# Editing a minibinder against a nuclear transport factor 2 family protein

The target was a nuclear transport factor 2 family protein from *Paraburkholderia nemoris*.

Target sequence: MWIMLPMLGLTSPFASAECHGSRESNARSVALTFQEDFFNRHELAAGWRFLSSDYRQHNPNLPEGREPFIEFFSSYFSEHPEAHASVIRSAVDGDLVYVHVLFRSAPSDRGRAVVNIYRIRGKQIVEHWDVVQPVPAESRNANTMF

Starting binder sequence: GKKASENGRKAKKIAIRIMKGLFKFYDDLDFTEEQKEEFLKYTKELNKIVKEAKNTSDLEEIERRFETIEKKAKKLIEKVAKR

Backbone model:
Amino acid sequence: MWIMLPMLGLTSPFASAECHGSRESNARSVALTFQEDFFNRHELAAGWRFLSSDYRQHNPNLPEGREPFIEFFSSYFSEHPEAHASVIRSAVDGDLVYVHVLFRSAPSDRGRAVVNIYRIRGKQIVEHWDVVQPVPAESRNANTMF
Amino acid sequence: GKKASENGRKAKKIAIRIMKGLFKFYDDLDFTEEQKEEFLKYTKELNKIVKEAKNTSDLEEIERRFETIEKKAKKLIEKVAKR
């Protein structure tokens, strides 16, 4: 008689799915909260809160390390007080979070399509890559880049 | 206006200086979860001062508020370091 095992099997898949969903939801929450607090609210302390002390940067136009990253954007936000990253969508693959954003230096800026890729360890971001494509004035199709 | 915007820039510089000093210890010391929450609360208070500086002309009040928070954070660090 295996009736209870199928019932336990349902609870087991639910428990397993909840465990994976909780870890992925945690990683997504870390990345999205950092996006909002740092890039949209310009809260420089979010850089220390979310970026690890061993934070590694792969964008060749940004400096290595947590503090140099924060200092770079401190200057950037002073020059562009309305800079904003609109989150379009996100995805999670293991410990990586992919965040698709429209980044504008000002409301008048057509902006850049950016995919930020964050490696999450616990509640911190330890590594970052990105892919960047400027939004052109003209498109060969009727769709936006978003 | 313009003076409040300048105070906002000055407040950001002060906040960065304070944060750099405080975070030198945060990663190296063994904070409890409760102590981490208290430390991070102080960093959020520093950010609040920066945001409010955009709307005030009283730089001395801004600096006094920063000093108050910095002292509290340093006392927390000293307490953690003694453990």
């Amino acid at each position: 008689m295996w009736i209870m095992l199928p019932m336990l099997g349902l609870t087991s898949p639910f428990a397993s799915a909840e465990c994976h969903g909780s870890r992925e939801s945690n990683a997504r929450s870390v990345a999205l909260t950092f996006q909002e607090d740092f890039f949209n609210r310009h809260e420089l302390a979010a850089g220390w809160r979310f970026l690890s002390s061993d934070y590694r940067q792969h964008n060749p136009n940004l400096p290595e390390g947590r503090e140099p990253f924060i200092e770079f954007f401190s200057s950037y936000f002073s020059e562009h007080p309305e800079a904003h990253a609109s989150v379009i969508r996100s995805a999670v693959d293991g410990d990586l979070v992919y965040v698709h954003v429209l980044f504008r230096s000002a409301p008048s800026d057509r902006g850049r399509a950016v995919v930020n890729i964050y490696r999450i360890r616990g509640k911190q971001i330890v590594e970052h890559w990105d892919v960047v494509q400027p939004v052109p004035a003209e498109s060969r199709n009727a769709n936006t880049m978003f | 206006g313009k003076k409040a915007s300048e105070n906002g820039r000055k407040a950001k510089k002060i906040a960065i200086r304070i944060m750099k000093g405080l975070f030198k210890f945060y990663d190296d010391l063994d904070f409890t979860e409760e102590q981490k929450e208290e430390f991070l609360k102080y960093t959020k208070e520093l950010n609040k001062i920066v945001k409010e500086a955009k709307n005030t002309s009283d730089l001395e009040e801004i600096e006094r508020r920063f000093e108050t928070i910095e002292k509290k954070a340093k006392k927390l660090i000293e307490k953690v370091a003694k453990r």

The structures and binding effects described here, however plausible, were all computed rather than measured.

## Step 1

In the presence of Phe23→Val + Asp27→Ile, predicted binding was weaker than for the starting design, which remained the reference. On the binder's first helix, Phe23 had rested against target Trp48, and Asp27 had formed a salt bridge with target Arg66. The variant could not be placed reliably, perhaps because it gave up both an aromatic ring and a complementary charge.

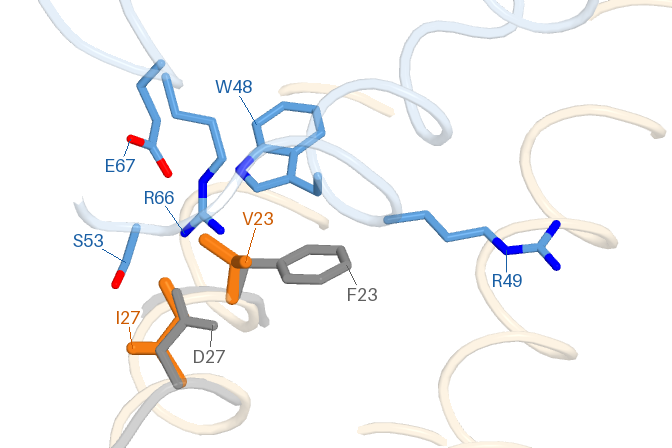
Phe23→Val + Asp27→Ile laid onto the earlier pose, with old side chains gray, new ones orange and target residues, including Trp48 and Arg66, blue. The close-ups each come from a single predicted structure, whose polar contacts are dashed; a bond that most other predictions lack is treated as absent in the text.

## Step 2

Arg9→Phe + Lys51→Glu was predicted to be roughly affinity-neutral and was not kept. Binder Arg9 had grazed target Ser78, while Lys51, on the binder's second helix, had paired with target Glu43. Neither replacement held a steady contact, which suggested that this salt bridge was dispensable.

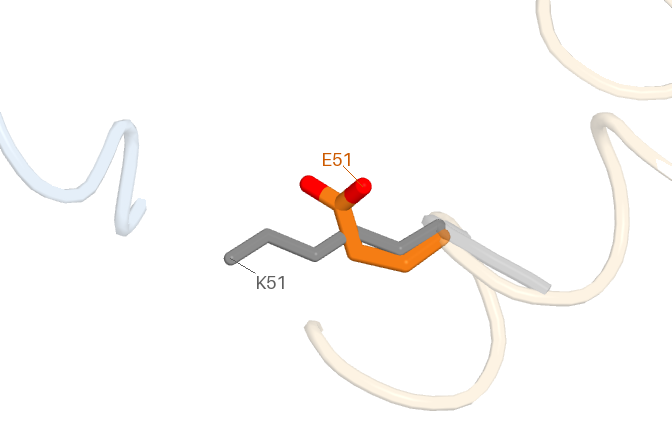
Lys51→Glu, with the old binder laid onto the new pose and no target residue near enough to draw.

## Step 3

With Met19→Arg + Leu40→Tyr, the binder was expected to bind worse. Its Met19 had lain against target Ala45 and Trp48, and its Leu40 against target Arg49. No dependable pose emerged. A charge on that nonpolar patch could have been costly, as could the bulkier tyrosine.

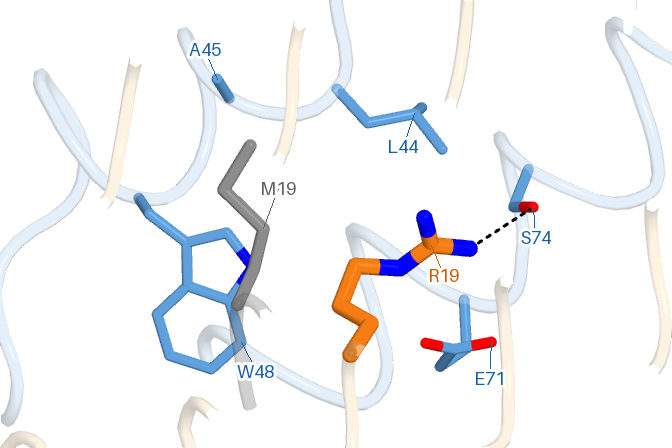
Met19→Arg beside target Leu44, Ala45 and Trp48.

## Step 4

Modelled binding diminished in the presence of Lys20→Val + Leu40→Gln. The edits removed the lysine that had paired with target Glu71 and put a polar amide where leucine had met target Arg49. The variant's placement was uncertain, and either change might have been responsible.

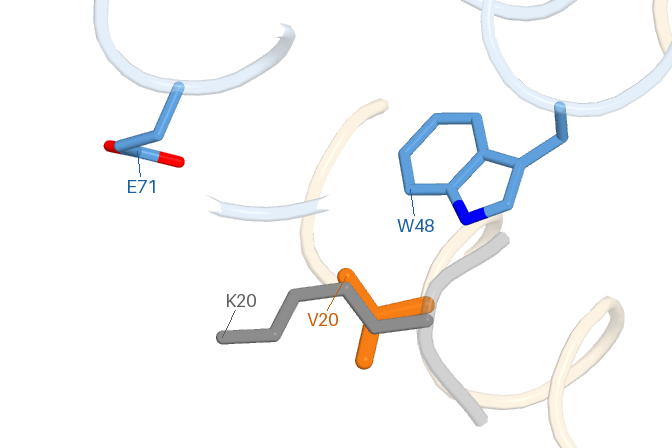
Lys20→Val near target Trp48 and Glu71.

## Step 5

The prediction for Lys12→His + Phe23→Asn was reduced affinity. Binder Lys12 had only brushed target Phe77 and Ser78, whereas binder Phe23 had packed against target Trp48. Losing the ring seemed the likelier cause, although the paired edits and the lack of a trustworthy pose left that open.

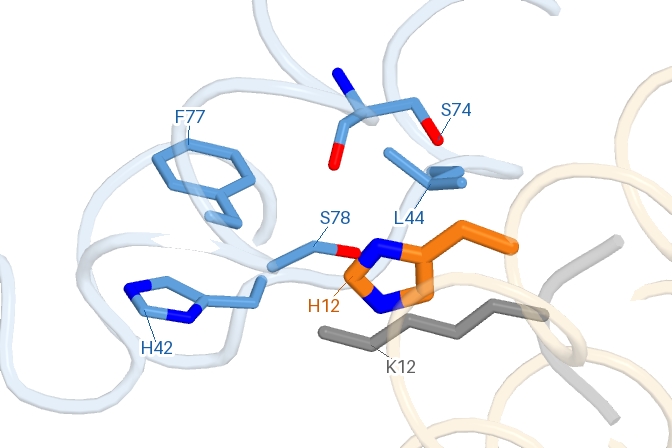
Lys12→His near target Ser74, Phe77 and Ser78.

## Step 6

Given Arg9→Lys + Lys20→Gly, the binder was predicted to hold the target less well. The first edit conserved a charge at the interface's edge; the second deleted the side chain that had reached target Glu71. Glycine also tends to destabilize helices, which may help explain why no convincing complex appeared.

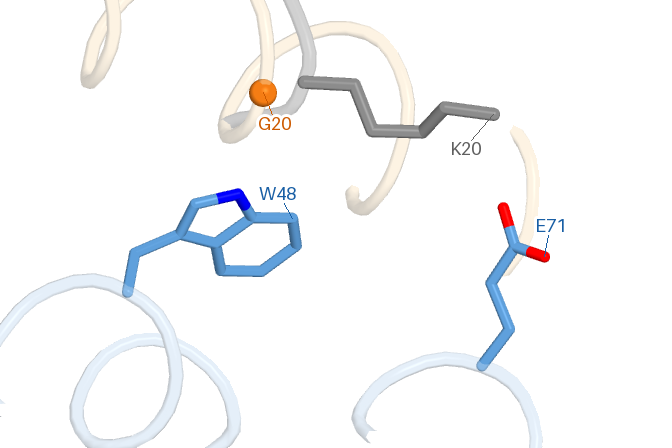
Lys20→Gly near target Trp48 and Glu71.

## Step 7

With Arg9→Tyr + Phe23→Gln present, computed binding fell, leaving the starting design as the reference. Binder Arg9 had scarcely reached target Ser78, and the variant had no reliable pose. Valine, asparagine and glutamine had now all replaced binder Phe23 in poorer designs, pointing to a need for its ring against target Trp48, though none was tested alone.

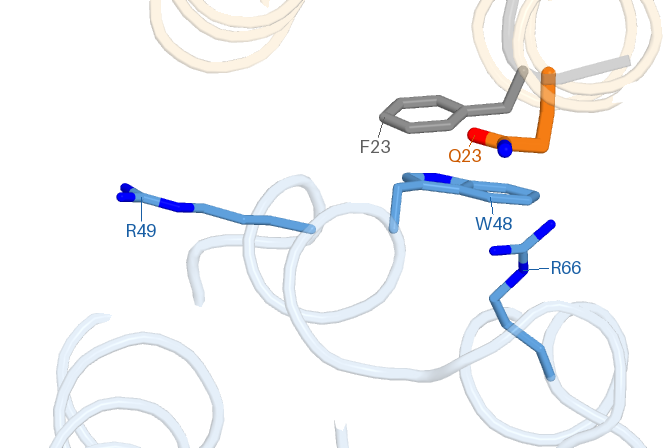
Phe23→Gln beside target Trp48, Arg49 and Arg66.

## Step 8

Asn47→Asp + Lys54→Arg was predicted to be strongly affinity-enhancing and became the reference. On the binder's second helix, Asn47 had leaned on target Glu43. Aspartate kept that contact and added hydrogen bonds to the backbone of target Leu44 and Ala45. Those residues begin a helix, where free amide groups and the helix dipole welcome a carboxylate.

Binder Arg54 just reached target Pro81, where lysine had made no lasting contact. Capping the target helix was the more persuasive explanation, but the edits were not separated.

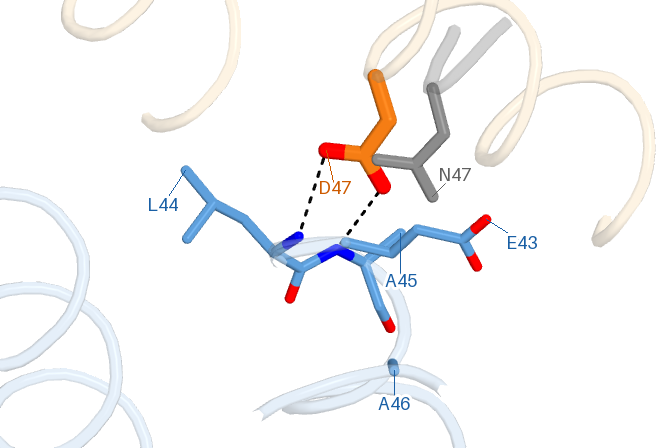
Asn47→Asp beside target Glu43, Leu44, Ala45 and Ala46.

## Step 9

Once Thr43→Ile + Lys51→Leu was made, the binder was expected to bind worse than the new reference. Its Thr43 had skimmed target Ala45 and Arg49, and isoleucine now pressed on that alanine. Binder Leu51 lost the lysine's by now faint contacts with target Arg41 and Glu43. Elsewhere, binder Lys20 switched its salt bridge from target Glu71 to Glu67 and met target Trp48, hinting at a shifted fit.

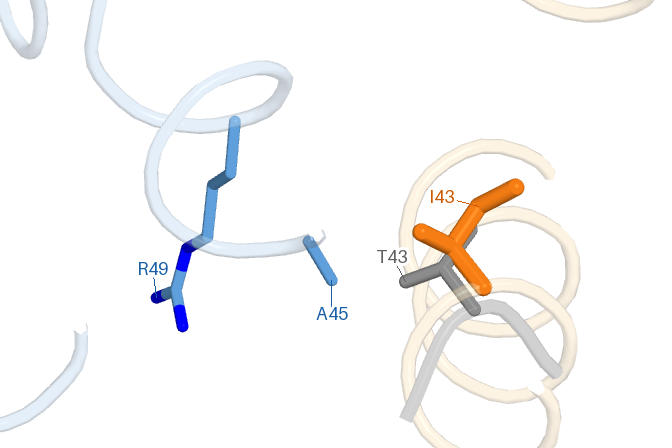
Thr43→Ile, from the paired edit, near target Ala45 and Arg49.

## Step 10

In the presence of Thr43→Ile alone, predicted binding dropped sharply. Isoleucine again packed against target Ala45, and binder Asp47 gained packing against target Leu44 and Ala45. Added contact was therefore no guarantee of improvement. The larger side chain may have disturbed the neighboring helix cap, but the contacts did not explain the size of the loss.

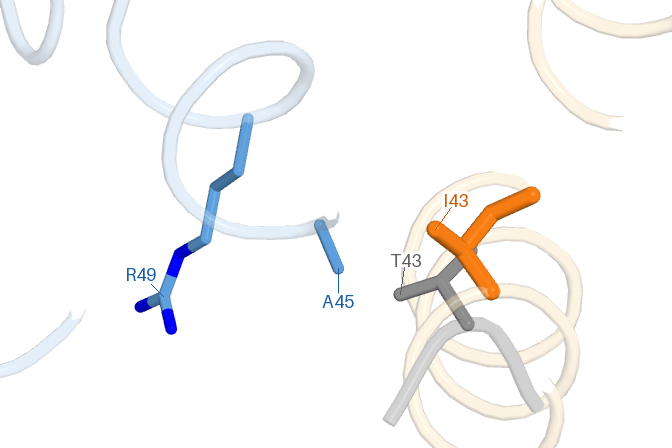
Thr43→Ile alone, near target Ala45 and Arg49.

## Step 11

Asp27→Ser + Lys44→Pro was computed to be strongly affinity-reducing. Serine removed the charge that had paired with target Arg66. Binder Lys44 had sat near the like-charged target Arg49, but any relief from removing it was probably outweighed by the lost salt bridge, a proline within the second helix, or both. The complex could not be modelled with confidence.

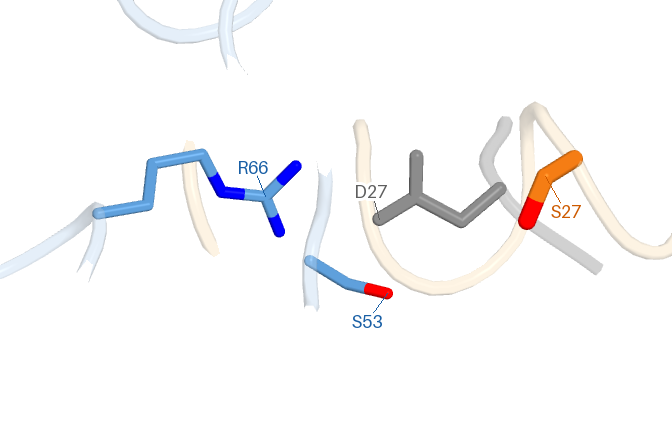
Asp27→Ser near target Ser53 and Arg66.

## Step 12

With Asp27→Glu, the binder was predicted to bind better, and the edit joined the reference. The salt bridge to target Arg66 survived, and the extra methylene may have let the first helix settle differently. Binder Lys12 gained packing against target Ser74, binder Met19 against target Leu44, and binder Lys20 against target Trp48. Lys20 also lost its bridge to target Glu71, so that particular pairing appeared unnecessary.

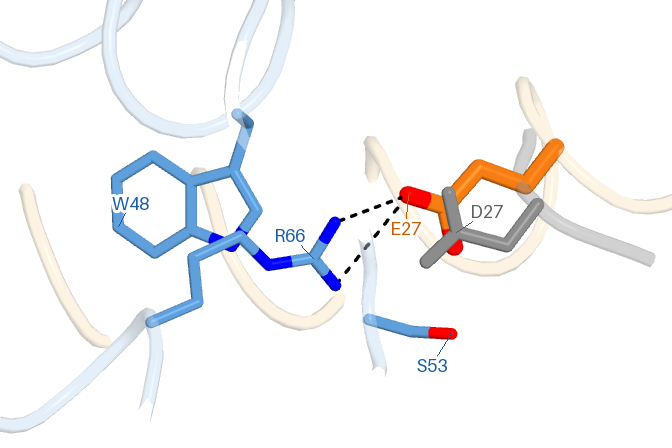
Asp27→Glu beside target Trp48, Ser53 and Arg66.

## Step 13

Modelled binding was greatly diminished in the presence of Ile16→Leu + Asp47→Tyr. Binder Ile16 had contacted target Trp48 and Glu71, while binder Asp47 had hydrogen-bonded to the backbone of target Leu44 and Ala45. No credible pose remained. A bulky, neutral tyrosine could hardly reproduce that cap, making it the main suspect, though leucine's different branching might have contributed.

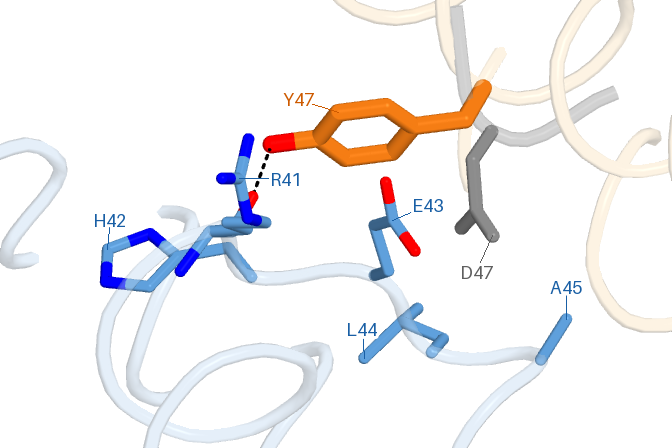
Asp47→Tyr near target Glu43, Leu44 and Ala45.

## Step 14

Ser5→Gln + Lys12→Met came out as affinity-enhancing in the prediction, and both edits were carried forward. Binder position 5 made no persistent contact before or after. Binder Lys12 had packed against target Ser74 and Ser78 and hydrogen-bonded to Ser75 and Ser78; methionine gave up those bonds and lay against target Ser74 and Ser75. An uncharged, flexible chain possibly suited this surface because it is cheaper to withdraw from water.

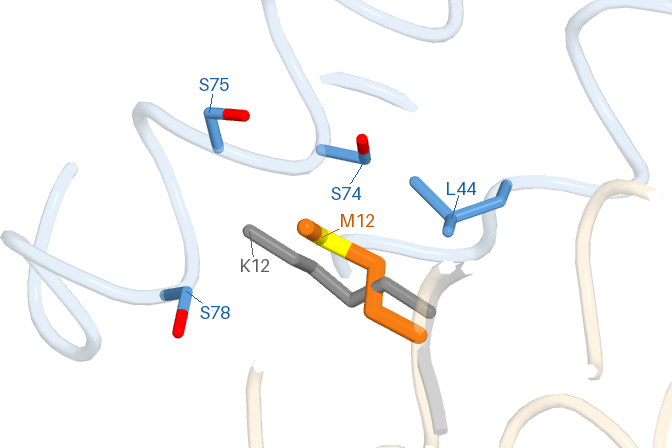
Lys12→Met beside target Leu44, Ser74, Ser75 and Ser78.

## Step 15

After Gly8→His + Ile16→Phe, the binder was expected to bind better, and this variant became the reference. Its Ile16 had been touching target Leu44 and Glu71, whereas phenylalanine spread across target Trp48, Glu67, Ile70 and Glu71. Binder His8 brushed target Phe77, Ser78 and Pro81, where glycine had held no contact.

Binder Met12 also gained target Leu44 and Phe77, and binder Arg9 settled against target Ser78, while packing lapsed between binder Phe23 and target Arg49 and between binder Asp47 and target Leu44. The ring plausibly filled the surface better, though replacing glycine could also have steadied the helix.

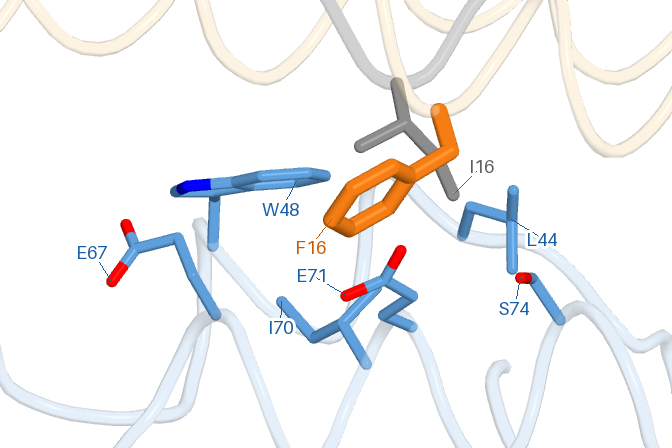
Ile16→Phe among target Trp48, Glu67, Ile70 and Glu71.

## Step 16

Predicted binding was essentially unaffected by Tyr26→Phe, and the reference stood. Neither ring at this first-helix position engaged the target consistently, so the hydroxyl presumably mattered little to the interface.

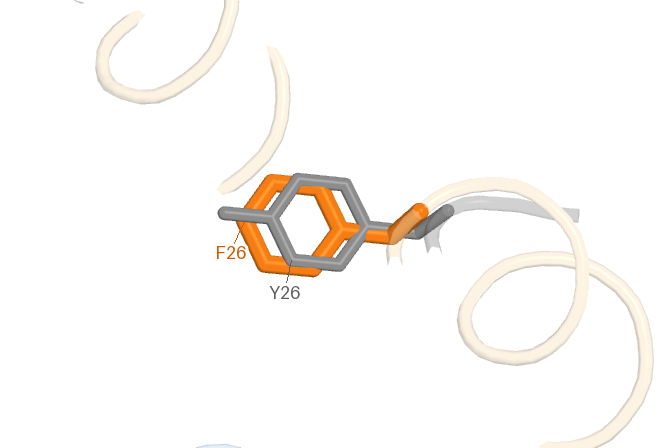
Tyr26→Phe, with no target residue close enough to show.

## Step 17

Met19→Leu + Thr43→Ala was computed to be about affinity-neutral and was not adopted. Leucine preserved methionine's contacts with target Leu44, Ala45 and Trp48, and alanine, like threonine, only grazed target Ala45. Binder Lys51 gained packing against target Arg41. Binder position 43 thus seemed to tolerate shrinking better than it had tolerated isoleucine.

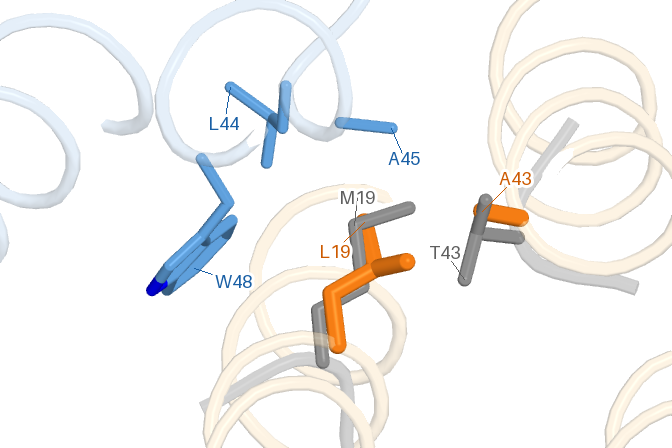
Met19→Leu + Thr43→Ala near target Leu44, Ala45 and Trp48.

## Step 18

With Met19→Ile + Lys20→Leu, the binder was predicted to bind worse, and the edits were dropped. Isoleucine retained target Ala45 and Trp48 but lost Leu44, while leucine kept lysine's packing against target Trp48 and Glu67. Branching close to the backbone may have fitted poorly at binder position 19, or position 20 may have missed its positive charge beside the target's glutamates.

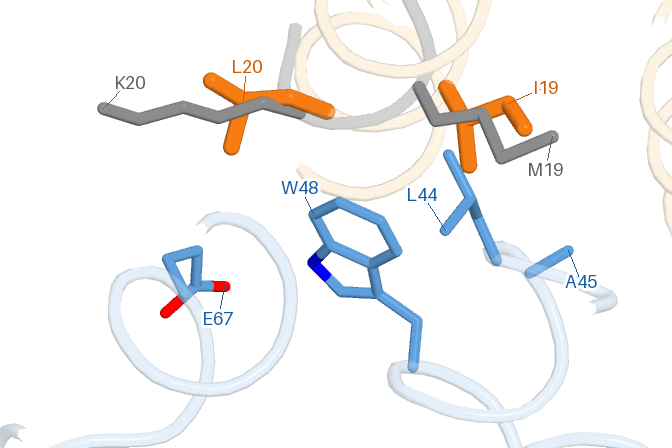
Met19→Ile + Lys20→Leu near target Leu44, Ala45, Trp48 and Glu67.

## The best design and what the target wants

The best design came from step 15 and carried Ser5→Gln + Gly8→His + Lys12→Met + Ile16→Phe + Asp27→Glu + Asn47→Asp + Lys54→Arg. Its interface was modelled with confidence, and its predicted binding was far better than the starting design's.

Final binder sequence: GKKAQENHRKAMKIAFRIMKGLFKFYEDLDFTEEQKEEFLKYTKELDKIVKEARNTSDLEEIERRFETIEKKAKKLIEKVAKR

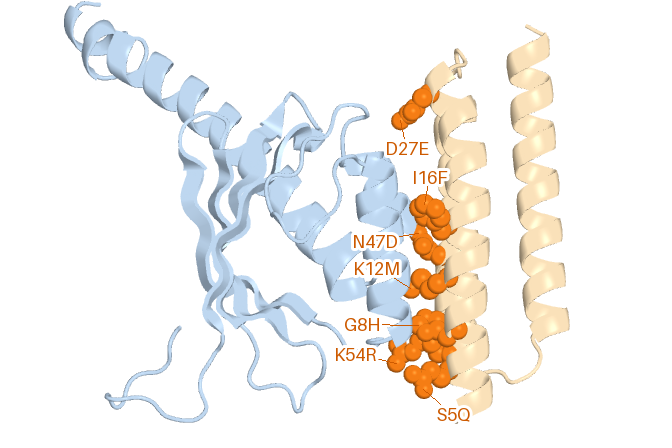
The whole final complex, with the target pale blue, the binder pale orange and side chains that differ from the start as orange spheres.

On the binder's first helix, the predictions favored a nonpolar face over target Leu44, Ala45, Trp48, Ile70 and Phe77: methionine at 12, phenylalanine at 16 and 23, and methionine or leucine at 19. Alongside it they favored lysine at 20, near target Trp48 and Glu67, and glutamate over aspartate at 27, paired with target Arg66.

On the second helix, they favored aspartate at 47 to cap the target backbone at Leu44 and Ala45, and a small residue at 43, with binder Leu40 retained against target Arg49. Binder positions 9, 26 and 51 appeared more forgiving.

The clearest thing to avoid was isoleucine at binder position 43. The predictions also went against losing the binder's Phe23, Lys20 or acid at 27, and against arginine or isoleucine at 19, proline at 44 and tyrosine at 47, although these warnings, like most of the preferences, rested on paired edits.